# Substitutions in a minibinder against a glutathione transferase

The target was a glutathione transferase from Dikarya.

Target sequence: MSHGKQFTLYSHVFGTNGWKVAFVLNELGLTYETIYLDFNNKEQKAPGHVKYNPNGRIPTLIDHGNNDLVVWESNAIIIYLVEKYDTSRKISAASENERITQLQWLFFQASGQGPYFGQAGWFKLFHHEKLPSALERYQKEIIRVLGVLESVLTKQEWLVSGKYTIADLSFVVWNNMAVKLFVADFNGFNFEKDFPAVYKWHNAILSREAVAKALAVREALLASD

Starting minibinder: SDSEDVFMNLLDLLMVAVSTTNDKIFVKLSNKLKKALLESKIKDAAPDIIAILDKAEEKRAKR

Predicted complex (target, then binder):
């Protein structure tokens, strides 16, 4: 593919995890072209995408500057990007020990946040019957995960060594969905009152220029549609 | 499975709809989501999603 940009990003206009990768590309000043797959026509499952990503989901990244290396899984993509291109360490841990701490948080996000928060969303909004005990199980897990983040963030501004990294960014999209959609009406939940350090940290991440730039592109795509 | 892909697509759409500051985009996405709910296997979840959209509409009318 010859669009003149260093990266190709397979994504979707609504795809929250695809935008997470775009935030990192923007933070690093990297050039990319996005292919917005049409899920109504199952393009994410078609041979033209599955040949790169056997899981048939987005995001998928191709680095044309590295022999067309293909990476999928949003956290694997952002780790790859900072390890190879974040030479000034703008958004990544510097020391070897700090990179391990960064990795710990990324695994916690990938295994303990996204999938479990997704289950709360499934049982609250999409499952074909109401199962209050199943929903409550996953809503309580959301509260527990926010509590883990709060316990660290009351003592330090960022998750890794007092510095903004991809570890911090990795939580923002699922935390945003959880507080707005999954637990907003759960047991008197009040994000700022109950989790003031997470609240401050969450809004600081969302206010970054790299995030605003990506969201403006999304708004423009939706306006022209 | 197809149902998980449908779930994630509708969830992402809902999140974009409630987050946009552009009221024309909100109306467009709200209508798209309501139509998708009528055409999908998650019809039993439609009241909860419609309630979220109606609350978002009410907030916009007040500002």
């Amino acid at each position: 593919m010859s669009h003149g940009k260093q990266f190709t990003l397979y994504s979707h206009v609504f795809g929250t995890n695809g935008w997470k990768v775009a935030f990192v590309l923007n933070e690093l000043g990297l050039t990319y072209e996005t292919i917005y797959l049409d899920f109504n026509n199952k393009e994410q499952k078609a041979p033209g995408h599955v040949k790169y990503n056997p899981n048939g989901r987005i995001p998928t990244l191709i680095d044309h500057g590295n022999n067309d290396l293909v990476v999928w899984e949003s956290n694997a993509i952002i780790i790859y990007l900072v390890e190879k291109y974040d030479t000034s360490r703008k958004i990544s841990a510097a020391s070897e020990n700090e990179r391990i701490t960064q990795l710990q948080w990324l695994f916690f996000q990938a295994s303990g946040q996204g999938p479990y928060f997704g289950q709360a969303g499934w049982f609250k909004l999409f499952h074909h019957e109401k199962l209050p005990s199943a929903l409550e199980r996953y809503q309580k897990e959301i509260i527990r995960v926010l509590g883990v983040l709060e316990s660290v963030l009351t003592k330090q501004e960022w998750l890794v060594s007092g510095k903004y990294t991809i570890a911090d960014l990795s939580f923002v999209v699922w935390n945003n969905m959880a507080v707005k959609l999954f637990v907003a009406d759960f047991n008197g939940f009040n994000f700022e009152k109950d989790f003031p350090a997470v609240y401050k940290w969450h809004n600081a991440i969302l206010s970054r220029e790299a995030v605003a730039k990506a969201l403006a592109v999304r708004e423009a795509l939706l306006a022209s549609d | 499975s197809d149902s998980e892909d449908v779930f994630m697509n509708l969830l992402d759409l809902l999140m974009v709809a409630v987050s946009t500051t552009n009221d024309k985009i909100f109306v467009k996405l709200s209508n798209k989501l309501k139509k998708a709910l009528l055409e999908s296997k998650i019809k039993d979840a439609a009241p909860d999603i419609i309630a979220i959209l109606d609350k978002a509409e009410e907030k916009r009318a007040k500002r």

All structures and outcomes described here were inferred from computational predictions, not measured.

## Design 1: L13M and A36E

With L13M and A36E, the binder finished about level with the starting design in the prediction. On its first helix, methionine 13 lay against target F14 as leucine had, a swap between similar hydrophobic side chains. Position 36, on the second helix, made no steady target contact in either form. The starting design remained the current lead.

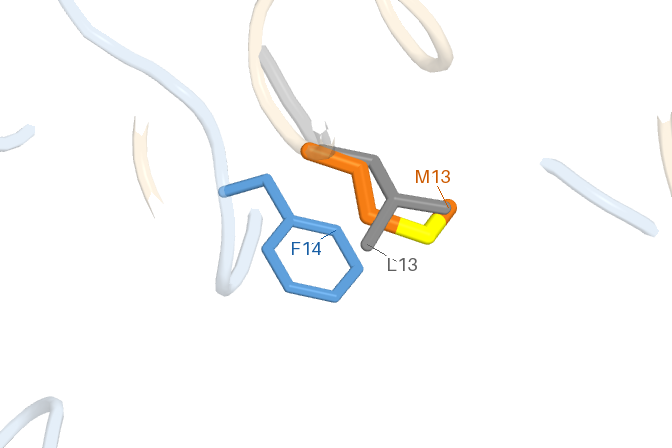
L13M beside target F14, with the old side chain in gray, the new one in orange and the target in blue. These views use one predicted model apiece and draw its polar contacts as dashes; the discussion ignores those that don't recur across predictions.

## Design 2: L13M and V16T

Pairing L13M with V16T was predicted to make binding far weaker. Binder V16, on the first helix, had rested against target F14 and R218; threonine still touched the former and hydrogen-bonded to the latter. Since L13M had been tolerated in design 1, the likelier cause was the added polarity at 16. A new hydrogen bond does not always repay the cost of pulling a polar group out of water.

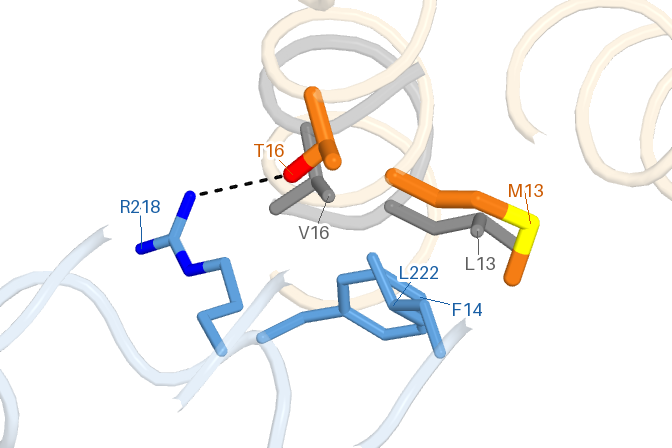
V16T and L13M with target F14, R218 and L222.

## Design 3: F7M, I25G and A45S

The combination of F7M, I25G and A45S came out far behind in the prediction. Methionine 7, on the first helix, stayed against target W122 and F126 but lost G121. Glycine 25, on the second, gave up isoleucine's contacts with target E219, L222 and A223. Serine 45, on the third, added hydrogen bonds to the target backbone, apparently too little to offset the lost packing.

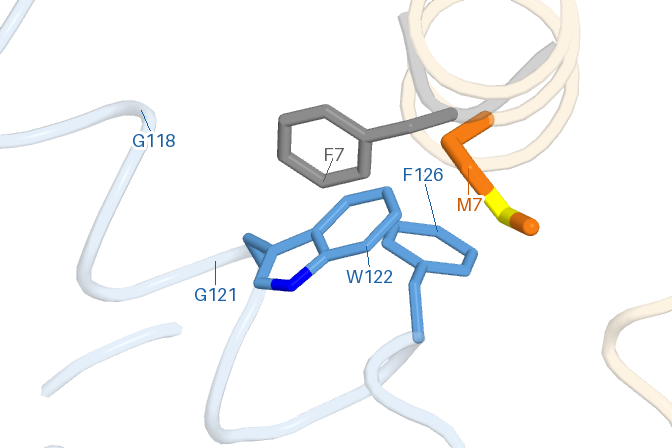
F7M with target G118, G121, W122 and F126.

## Design 4: S19T, T21P and I25V

A binder carrying S19T, T21P and I25V was predicted to bind more tightly and became the current lead. Threonine 19 settled against target K180, which serine had only grazed. In the adjoining loop, position 21 had lacked a steady contact, but proline reached target E219. Valine 25 released that residue while keeping target L222 and A223. Proline may also have stiffened the loop, though no substitution could be credited alone.

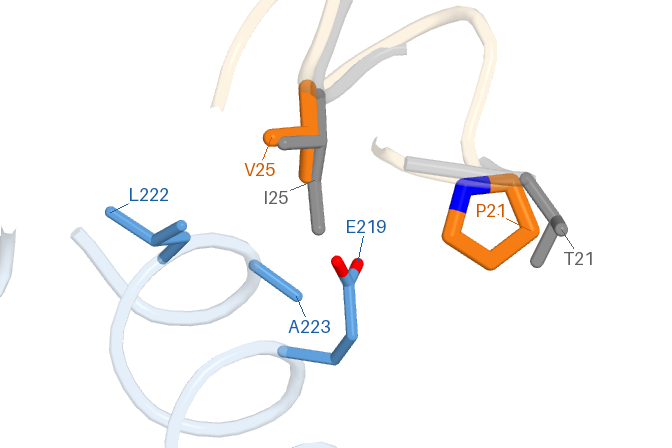
I25V and T21P with target E219, L222 and A223.

## Design 5: M8Q and A45G

M8Q and A45G left the prediction essentially unchanged and were not kept. Binder M8 had leaned on target W174, which glutamine only brushed. Glycine 45 lost alanine's packing against target F126 and merely skimmed L125 and H127. Neither original contact therefore seemed essential.

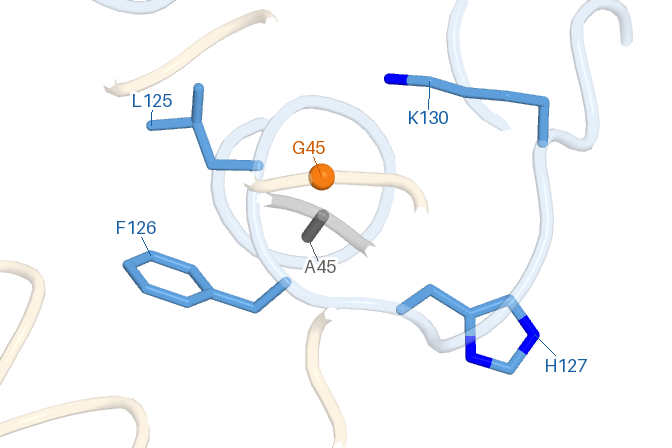
A45G with target L125, F126, H127 and K130.

## Design 6: L11V, D12L and M15T

Predicted binding was much weaker with L11V, D12L and M15T, all on the first helix. Binder L11 had sat among target F126, W174, M177 and F182; the shorter valine reached only the last two. Leucine 12 lost aspartate's hydrogen bond to target T16. Methionine 15 had spanned target N176, M177, K180 and L181, but threonine kept only M177. The shorter side chains probably underfilled this largely hydrophobic surface.

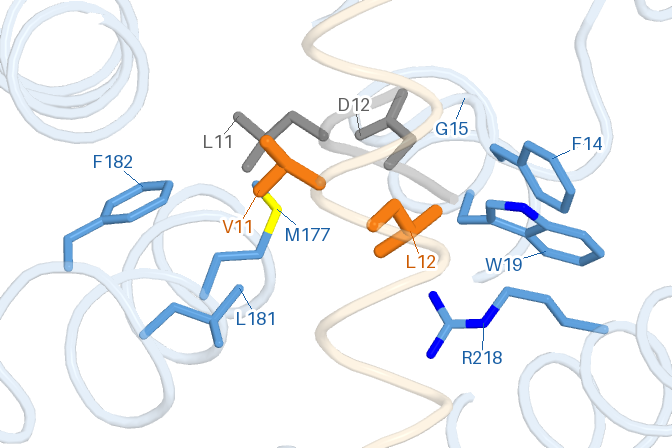
L11V and D12L with target residues including F14, M177, F182 and R218.

## Design 7: D12Y and M15D

D12Y with M15D fell behind the current lead in the prediction. Tyrosine 12 spread across target F14, G15 and T16 but lost the hydrogen bond. Aspartate 15, like threonine before it, touched only target M177. A short, charged side chain was plausibly a poor replacement for methionine's long, nonpolar one.

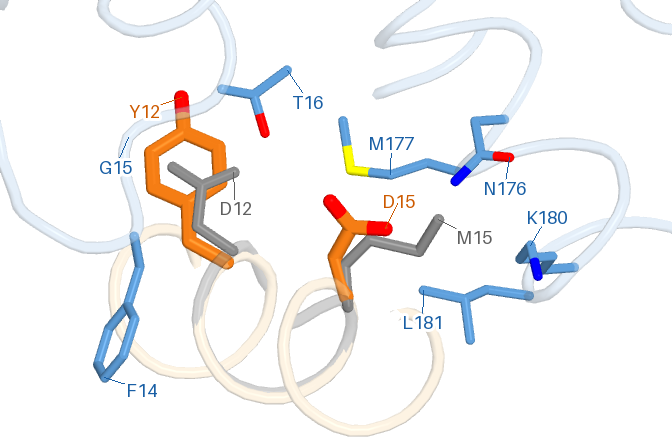
D12Y and M15D with target residues including F14, T16, M177 and L181.

## Design 8: N9F and V16D

N9F and V16D put the design far behind in the prediction. On the first helix, position 9 switched from target F39 to H12 and F14. Aspartate 16 formed a salt bridge with target R218 but lost valine's contact with target F14. Together with design 2, this suggested that nonpolar packing mattered more at 16 than a polar bond to the arginine.

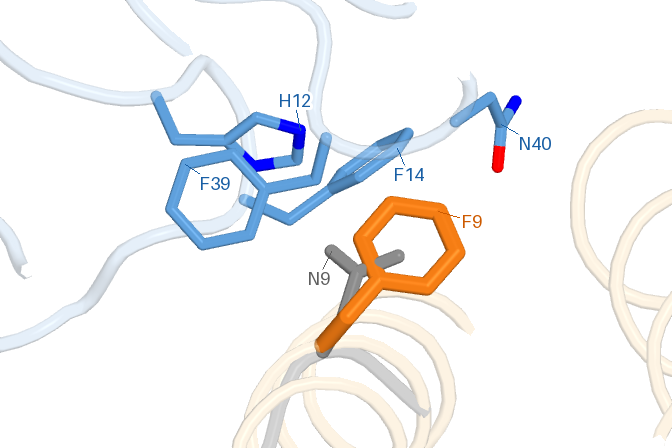
N9F with target H12, F14, F39 and N40.

## Design 9: D5H and F7I

The design with D5H and F7I was predicted to bind far more weakly. Binder D5, early in the first helix, had formed salt bridges with target K45 and R57; histidine, usually uncharged, offered packing and a hydrogen bond instead. Isoleucine 7 kept target W122 and F126 but lost G121, as methionine had. A flat ring may fit better over the space a glycine leaves open.

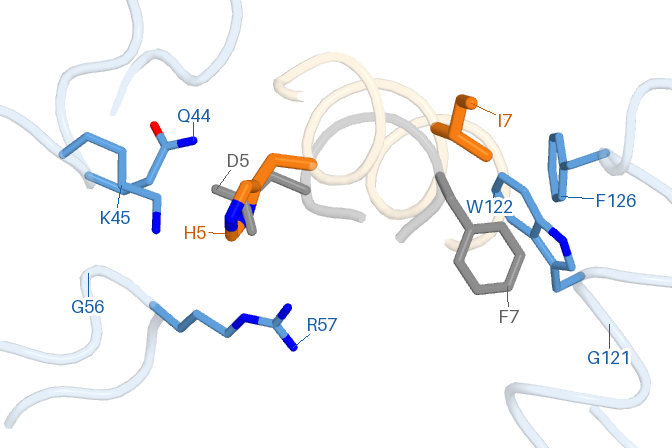
D5H and F7I with target residues including K45, R57, G121 and W122.

## Design 10: F7W, M15Y and V16W

Introducing F7W, M15Y and V16W weakened predicted binding. Tryptophan 7 traded target G121 for G118. Tyrosine 15 left target K180 and L181, reached T16 and hydrogen-bonded to N176. Tryptophan 16 added target V13 and L222 to valine's contacts, while binder P21 lost target E219. The extra bulk may have shifted the binder, but the individual effects could not be separated.

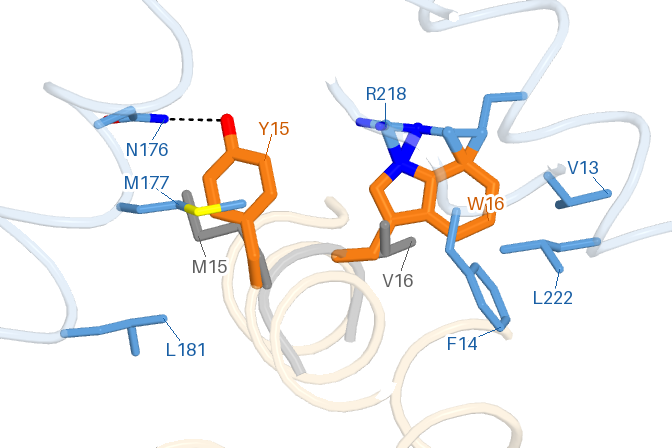
M15Y and V16W with target residues including F14, N176, M177 and R218.

## Design 11: F7I, V16Q and K32W

Together, F7I, V16Q and K32W came out far behind in the prediction. Isoleucine 7 again missed target G121. Glutamine 16 retained valine's partners and added a hydrogen bond to target R218, while tryptophan 32, on the second helix, replaced lysine against target F14. Both the missing ring at 7 and the polar group at 16 echoed earlier setbacks.

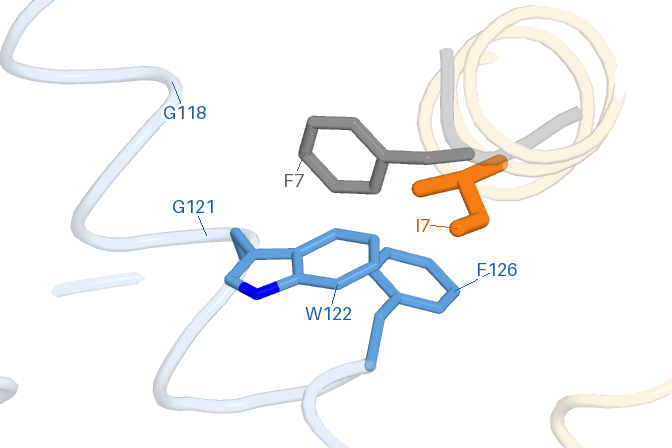
F7I with target G118, G121, W122 and F126.

## Design 12: M15Y and I42L

M15Y and I42L came out ahead in the prediction, and both were carried into the current lead. Tyrosine 15 kept methionine's contacts with target N176, M177 and L181, exchanged K180 for T16, and hydrogen-bonded to N176. Its ring and hydroxyl seemed suited to this mix of nonpolar and polar neighbors. Binder loop position 42 moved from target F126 to W122. In hindsight, the tryptophans were the likelier problem in design 10.

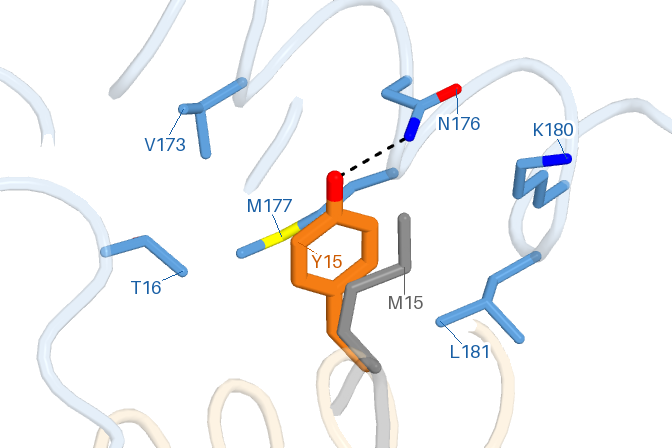
M15Y with target T16, V173, N176, M177, K180 and L181.

## Design 13: L13Q, Y15M and V25I

Combining L13Q with the reversions Y15M and V25I gave weaker predicted binding. Methionine 15 regained target K180 but lost T16 and the hydrogen bond to N176. Isoleucine 25 recovered target E219, and glutamine 13 stayed against target F14. The result was consistent with a preference for tyrosine at 15, without isolating it.

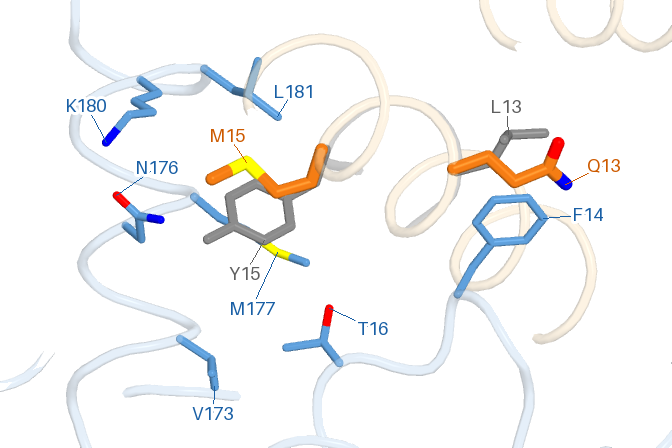
Y15M and L13Q with target residues including F14, T16, N176 and K180.

## Design 14: D5A, D12T and V16F

D5A, D12T and V16F roughly tied with the current lead in the prediction and were not adopted. Alanine 5 lost the salt bridges to target K45 and R57, and threonine 12 lost the hydrogen bond to target T16. Phenylalanine 16 kept target F14 and R218 and added T16. Either those polar bonds contributed little, or the new packing compensated.

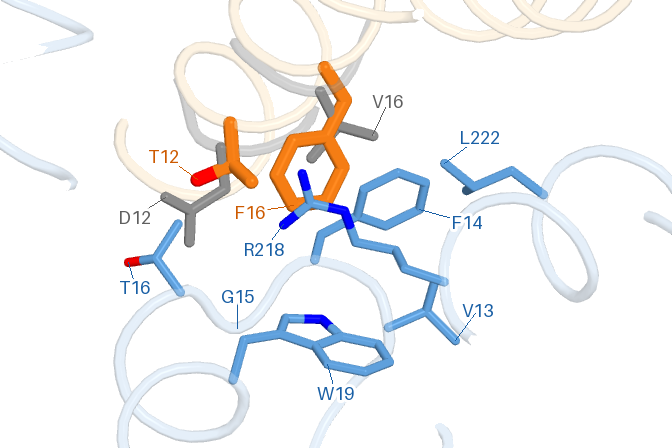
V16F and D12T with target residues including F14, T16 and R218.

## Design 15: N22D and V25R

With N22D and V25R, the binder was predicted to bind much more weakly. Loop position 22 only grazed target E219, before and after. Arginine 25 kept valine's partners and gained a salt bridge to target E219 and a hydrogen bond to the L222 backbone. However, binder K28 lost its hydrogen bonds to the backbone of target L222 and A223, so the long, charged newcomer may have displaced a useful neighbor.

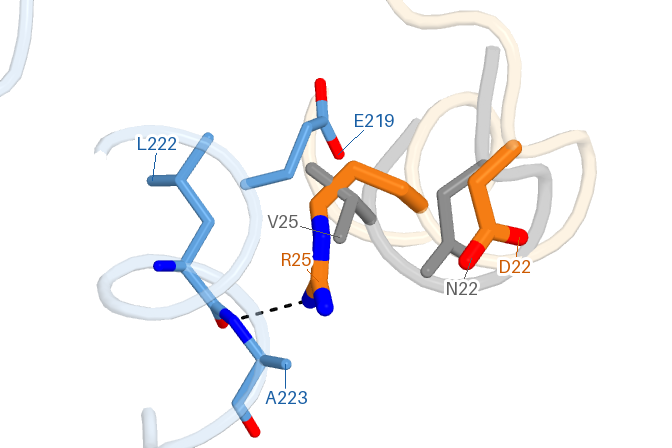
V25R and N22D with target E219, L222 and A223.

## Design 16: D5S, L11M and K32R

The prediction placed D5S, L11M and K32R behind the current lead. Serine 5 lost the salt bridges, and arginine 32 remained against target F14. Methionine 11 kept leucine's partners and added target G121. Because design 14 had tolerated losing the same salt bridges, the contacts offered no clear explanation.

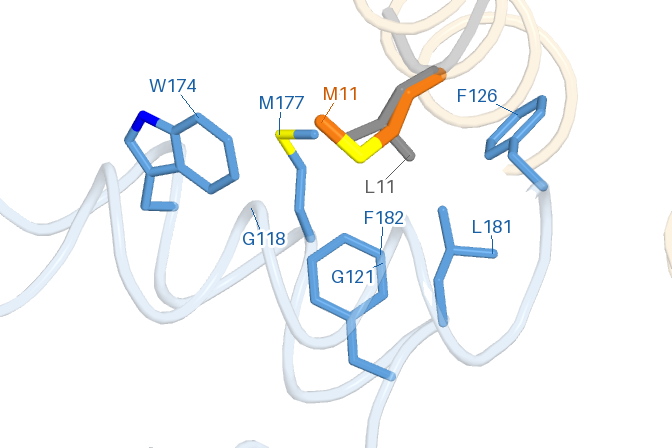
L11M with target residues including G121, F126, W174, M177 and F182.

## Design 17: Y15T, D44N and D48Q

Y15T, D44N and D48Q sharply weakened predicted binding. Threonine 15 touched only target M177, losing tyrosine's broad packing and hydrogen bond. On the third helix, asparagine 44 loosened the contact with target H128, and glutamine 48 lost the salt bridge to target K130. Any of these could have contributed, though every design with a short residue at 15 had fallen behind.

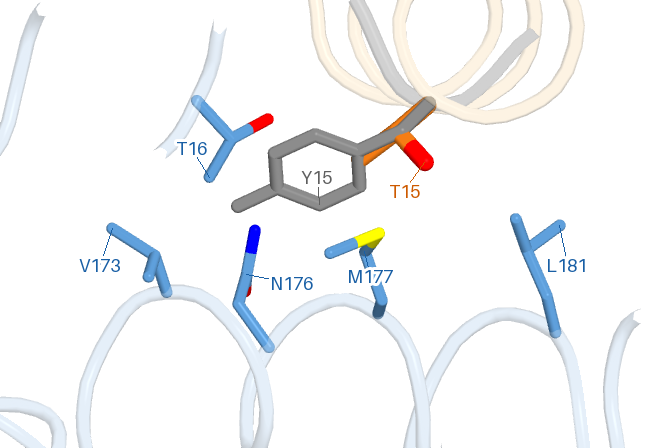
Y15T with target T16, V173, N176, M177 and L181.

## The resulting binder and what the predictions favored

Design 12 was the best overall. Carrying M15Y, S19T, T21P, I25V and I42L, it came out far ahead of the starting design in the prediction, with a confidently modelled interface.

Final sequence: SDSEDVFMNLLDLLYVAVTTPNDKVFVKLSNKLKKALLESKLKDAAPDIIAILDKAEEKRAKR

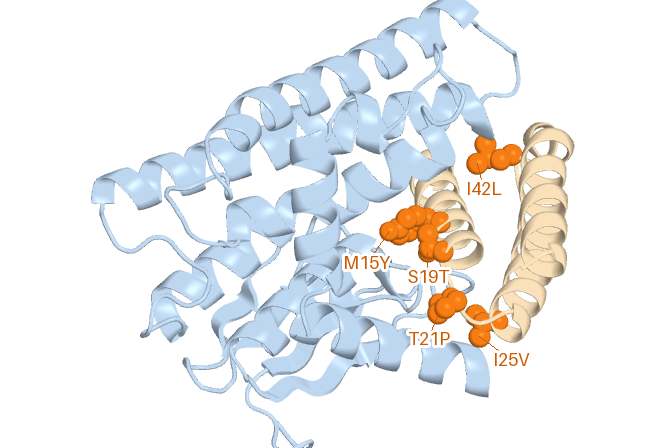
The final complex, with the target in pale blue, the binder in pale orange and side chains that differ from the start as orange spheres.

The binder's first helix carried most of the interface. Although substitutions always came in groups, the predictions pointed to phenylalanine at 7 against target G121, W122 and F126, and leucine at 11 among target F126, W174, M177 and F182. They favored a large residue at 15, preferably tyrosine bonding to target N176, and a hydrophobic one at 16, such as valine or possibly phenylalanine, beside target F14.

Around that core, they favored binder T19, P21 and V25 as a set, L42 alongside Y15, and K28 within reach of the target backbone. Binder D5, D12 and D48 supplied polar bonds of uncertain individual value. The predictions argued against replacing F7, shortening 11 or 15, placing polar residues at 16, or putting glycine or arginine at 25, even where a new hydrogen bond or salt bridge appeared.